User: Here are a target and a nanobody, each numbered sequentially along its chain. How does the starting design sit?

Target, a DUF2190 family protein from Chitinophagaceae: MLNQIQSGYSLQLAAPADGVVGGQMYGVGNFIGVVVADAAEGEQFTLVIKGAFDAVKKKAGEAWSQGDALYYSADDGLTKTAGADPVLPLAGYAYADAASADVVGSILLK

Starting nanobody: DVQLQASGGGSVQAGGSLRLSCVASQNGIFRYYAGWYRQVPGSQRERVALIVDDDISYAGSVEGRFTISRDNAKNSIYLQMNNLKPEDSAVYYCRARSYNAYWGQGTQVTVSS

Predicted starting complex, target first:
């Protein structure tokens, strides 16, 4: 694979002003994933953009059905509503059902 | 290797209080996902209280009686349990999830009538 940079399952990024926390979801543009380890502002960190993850923050009051498209909001967590102004980026699909009262869910990243 | 050490369980009469503690062996383990679960023999572990990011939630059966808190400087979480009832008797487990998931060994709480 002479022109391959890497497998494409993860990215190396510089952490934003407030840093990042291992286990959180994080988005930059259309790159949405799970942070591997804590990083302070300006430090490099790994964002995993493939795979299935549990314990991801779910927008309160939404019930998920397996396969529902999930969109990333930094403030609300994952939501079924892409919204408008701004339109939220697609993060993936509900890996399992989640009840309306659940505060976390499971995602298969796109 | 990350270890979670739970403590503070014991026996108490109904209406009493207990405070559980859980300390992590490494920094940052409780920063994203931290919680308390409980299990009665023969049942699945049930959620008692969670912190996800900075949002706190409780099982309906304990809301208003139990309070979860986090002290990141001490790598610890706590569960203050007030007005205890016999149905609160269980093994209580702390859980963390950073990129990986971790469980404590559990601490027994027994509430007598």

Advisor: In CDR1, the binder's R31 pairs with target D38, Y32 lies against G23 and Q24, and Y33 against A55 and V104. In CDR2, D53 and D55 pair with target K57. In CDR3, R95 and R97 pair with target D54, while Y99 rests on V34, V36, V48 and F53. All structures and binding effects here are computed, and only experiments could confirm them.

User: In the first round, do D55E and R97S gain or lose affinity?

Advisor: They lose a great deal of predicted affinity. E55 keeps the salt bridge to target K57, but S97 gives up arginine's bonds to D54 and only grazes A55. Binder R31, Y32 and Y99 also lose contacts. Serine may be too small here, though neither change is tested alone.

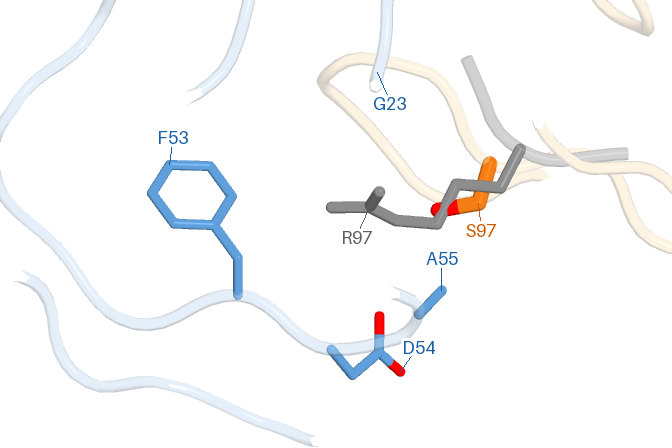
R97S near target D54 and A55, with the old side chain gray, the new orange and target residues blue. Here and below, any dashes link polar atoms that lie close in one sampled model; the text goes by what most predictions agree on, which may be fewer bonds.

User: Do Y33F and R97G leave binding unchanged?

Advisor: No, predicted binding drops sharply, and no reliable pose emerges. The changes remove Y33's hydroxyl and the whole side chain that reached target D54 and A55.

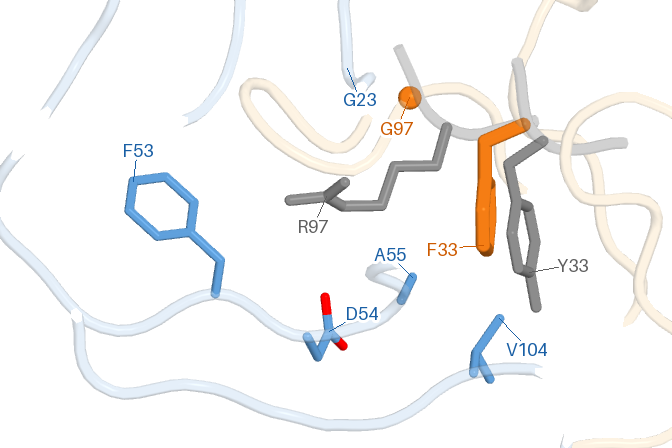
R97G and Y33F near target D54, A55 and V104.

User: With Y33G and S98T, does the binder become less sticky?

Advisor: Yes, far less in the prediction, with no dependable placement. S98 only brushed target G22 and G23, so losing Y33's ring against A55 and V104 seems the likelier cause.

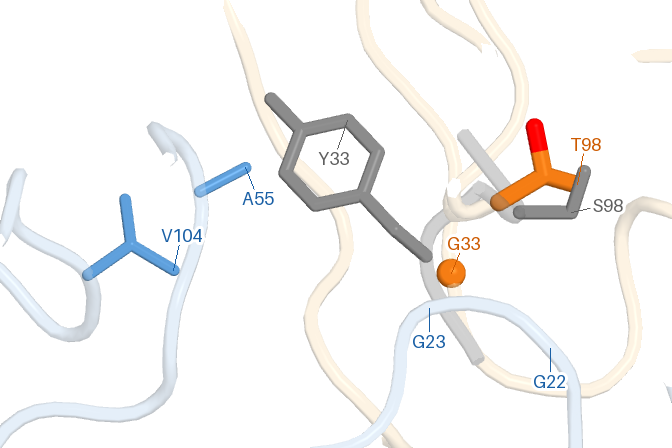
Y33G and S98T near target G22, G23, A55 and V104.

User: Do Y32T and S98T leave binding intact?

Advisor: No, they badly impair modelled binding and leave the pose uncertain. Y32 hydrogen-bonded to the backbone of target A55 and K57, which threonine probably cannot reach. S98T may also contribute.

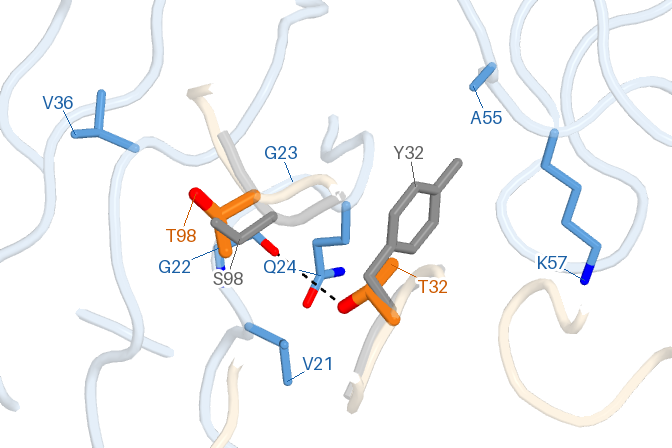
Y32T and S98T near target G23, Q24, A55 and K57.

User: Is S57W affinity-enhancing, affinity-reducing or neutral?

Advisor: About neutral, as predicted affinity goes. Tryptophan leans on target V103 just as serine did, so the extra bulk apparently adds little. The working design keeps serine.

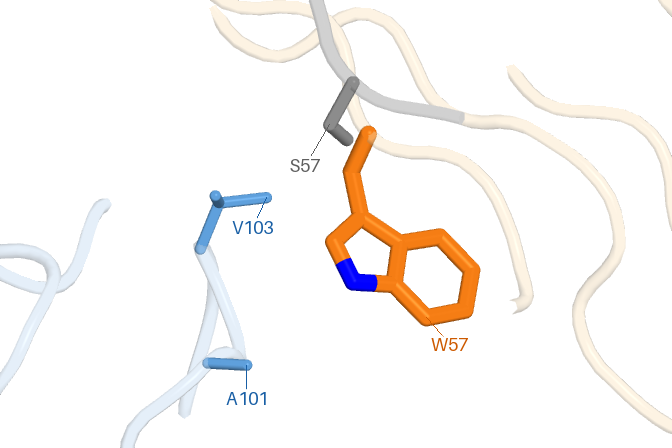
S57W beside target A101 and V103.

User: Do Y32I and D55G gain or lose affinity?

Advisor: They lose heavily in computed affinity, and the pose is unresolved. Isoleucine lacks Y32's ring and hydroxyl, while glycine cannot pair with target K57. Either loss could matter.

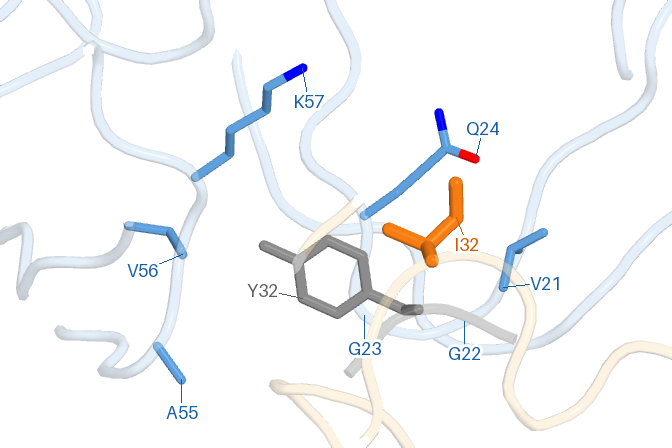
Y32I near target G23, Q24, A55 and K57.

User: Is binding unchanged by L50N and Y99L?

Advisor: No, it is predicted to fall steeply, without a trustworthy pose. L50 hardly met target V103, but Y99 covered the hydrophobic patch around F53. Leucine may cover it poorly, although the polar N50 could share the blame.

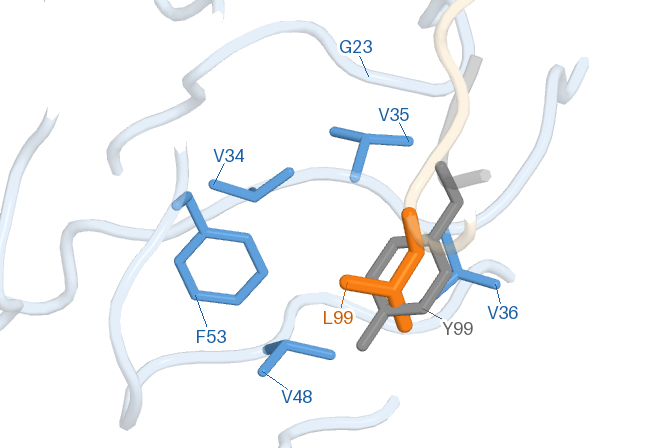
Y99L near target V34, V36, V48 and F53.

User: Do Y33F and R97N make the binder less sticky?

Advisor: Yes, plainly less in the model. F33 holds target A55 but lets go of V104, and N97 only skims D54 and A55. Binder Y32 also loses its backbone hydrogen bonds, suggesting that the disturbance spreads into CDR1.

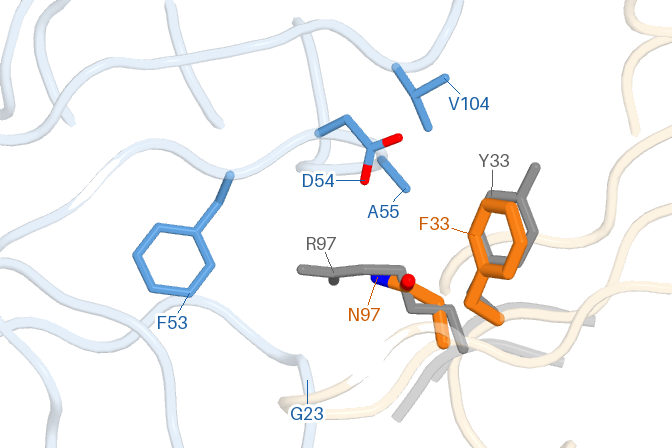
R97N and Y33F near target D54, A55 and V104.

User: Do I56M and S57G leave binding intact?

Advisor: Yes, and they improve predicted binding, so both enter the working design. I56 had no steady contact and S57 rested on target V103, which M56 and G57 only graze. The pose shifts: binder R31 trades D38 for the backbone of target D18 and G19, and Y32 moves from G23 to V21. Glycine's flexibility might allow this, but the local contacts don't explain the gain.

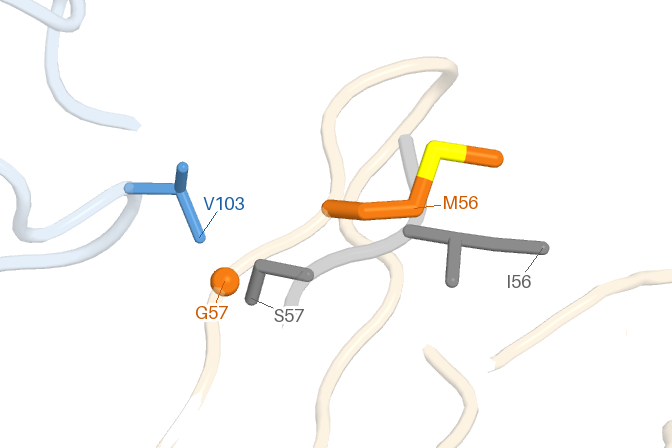
S57G and I56M beside target V103.

User: How would you categorise R97V with A101S?

Advisor: As affinity-enhancing in the prediction, and both are carried forward. In the shifted pose, R97 reached target V21 and D38. V97 instead sits against A55, while binder R31 regains D38 and Y32 returns to G23 and the A55 backbone. A compact nonpolar group plausibly suits alanine's methyl. Position 101 has no steady contact before or after, so its share is unclear.

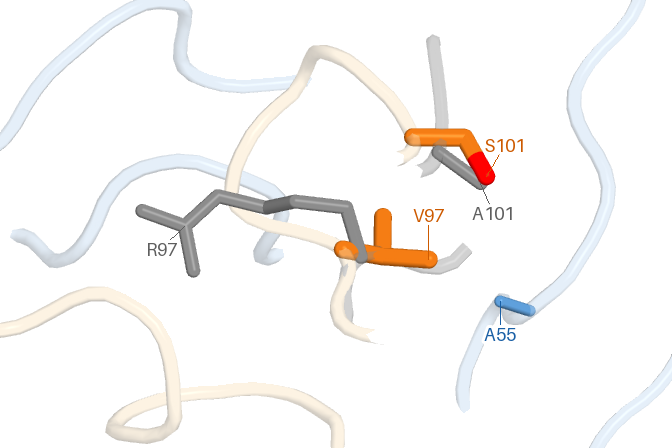
R97V and A101S with target A55, the old binder laid onto the new pose.

User: Do R31Y and R95Y gain or lose affinity against that design?

Advisor: They lose much of its expected affinity, and no convincing pose remains. The arginines paired with target D38 and D54, and uncharged tyrosines probably cannot replace those salt bridges.

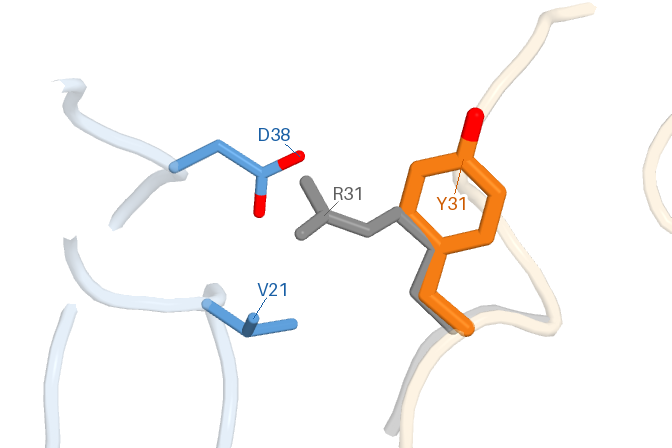
R31Y near target V21 and D38, the variant laid onto the earlier design's pose.

User: Do Y33I and Y99V leave binding unchanged?

Advisor: No, computed binding goes far down, with the placement uncertain. Both stay hydrophobic, but branched side chains may lack the rings' reach toward target V104 and the F53 patch.

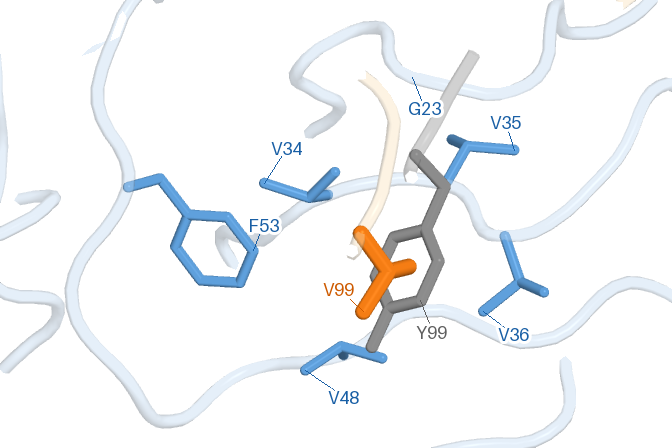
Y99V near target V34, V36, V48 and F53.

User: Is the binder less sticky with G57E and V97N?

Advisor: Yes, it is predicted to be much less sticky. E57 adds packing and a backbone hydrogen bond at target V103, but brings its negative charge close to D102. N97 loses valine's snug contact with A55, and binder D55 loses its salt bridge to K57. Repulsion and looser packing may both contribute.

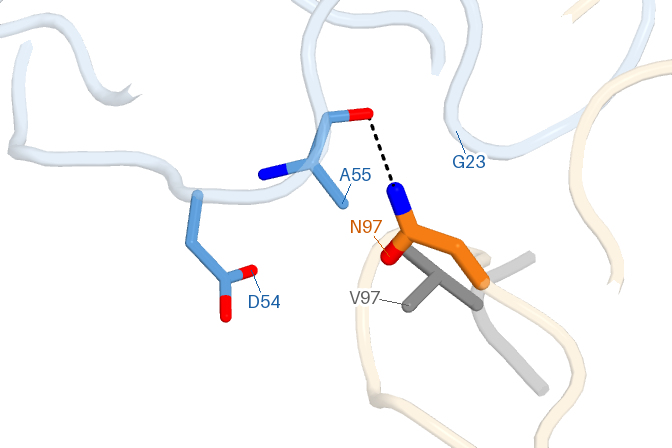
V97N near target G23, D54 and A55.

User: Does binding stay intact with Y33I and R95N?

Advisor: No, modelled binding is severely impaired and no clear pose is found. The ring against target A55 and V104 goes together with the charge facing D54, so their effects cannot be separated.

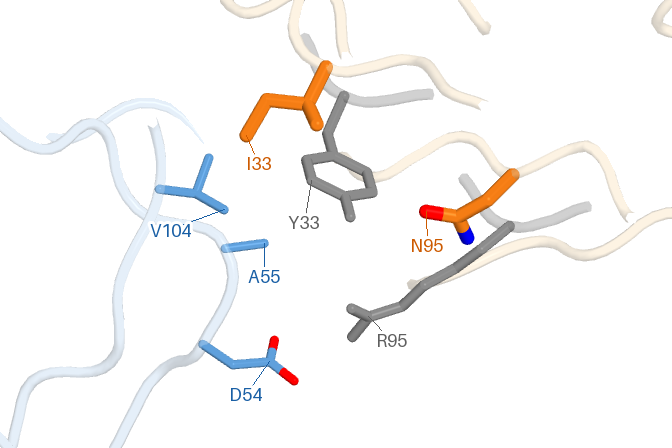
Y33I and R95N near target D54, A55 and V104.

User: Which category does Y32V fall into?

Advisor: Strongly affinity-reducing, by prediction, with no reliable pose. This lone change shows that Y32 itself matters. Like threonine and isoleucine, valine presumably cannot both lie along target G23 and Q24 and bond to the A55 and K57 backbone.

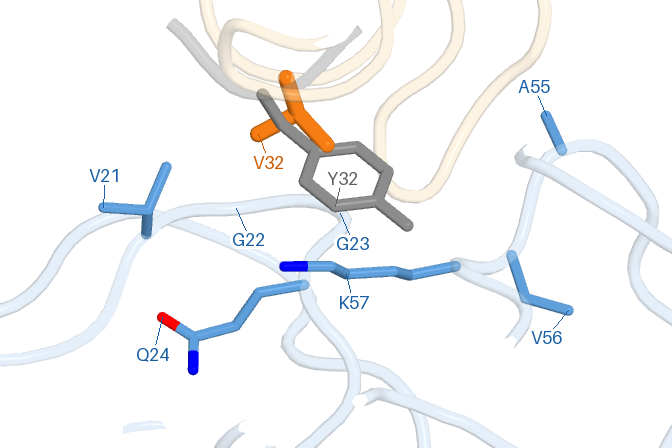
Y32V near target G23, Q24, A55 and K57.

User: Does D53E gain or lose affinity?

Advisor: It gains predicted affinity and joins the working design. Both acids form a salt bridge with target K57. Glutamate's extra methylene may allow better geometry, though the contacts alone don't show why it helps.

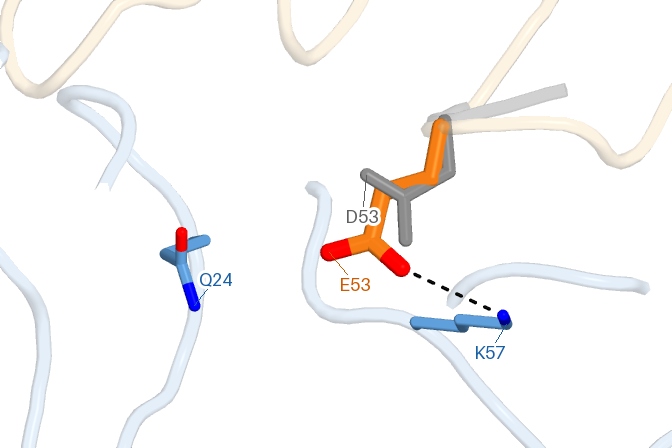
D53E beside target Q24 and K57.

User: Do Y33N and R95P leave binding unchanged?

Advisor: No, expected binding falls greatly, and the pose is undetermined. Asparagine offers little nonpolar surface to target A55 and V104. Proline cannot pair with D54 and may distort the base of CDR3.

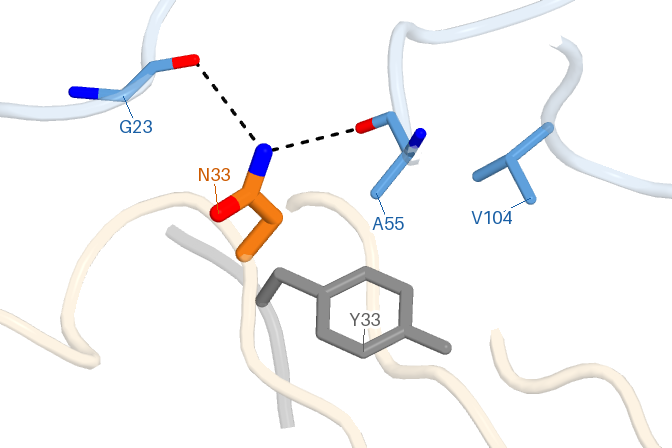
Y33N near target G23, A55 and V104.

User: Which design is best overall?

Advisor: The one carrying D53E, I56M, S57G, R97V and A101S. Its predicted binding is far better than the start's, and its modelled interface is confident.

Final nanobody: DVQLQASGGGSVQAGGSLRLSCVASQNGIFRYYAGWYRQVPGSQRERVALIVEDDMGYAGSVEGRFTISRDNAKNSIYLQMNNLKPEDSAVYYCRAVSYNSYWGQGTQVTVSS

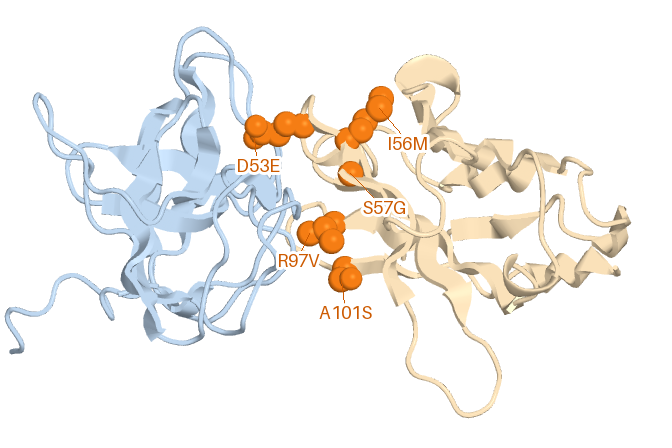
The final complex, with the target pale blue, the binder pale orange and side chains that differ from the start as orange spheres.

User: What does this target want from a binder?

Advisor: The predictions favor tyrosine at binder position 32, packing on target G23 and Q24 and bonding to nearby backbone. They also favor tyrosines at 33, against A55 and V104, and at 99, on the F53 patch, though those were changed only in pairs.

Around the rings, they favor complementary charges: R31 for target D38, R95 for D54, and E53 and D55 for K57. Only at 53 is a change among these tested alone, and the longer acid does better. Nonpolar L50 and V52 cover target V103 and V104, and compact V97 suits A55.

The predictions argue against shrinking the tyrosines, removing the charges at 31, 55 or 95, and putting glycine or a small polar residue at 97. Position 57 tolerates very different sizes, but an acid there, beside target D102, looks risky.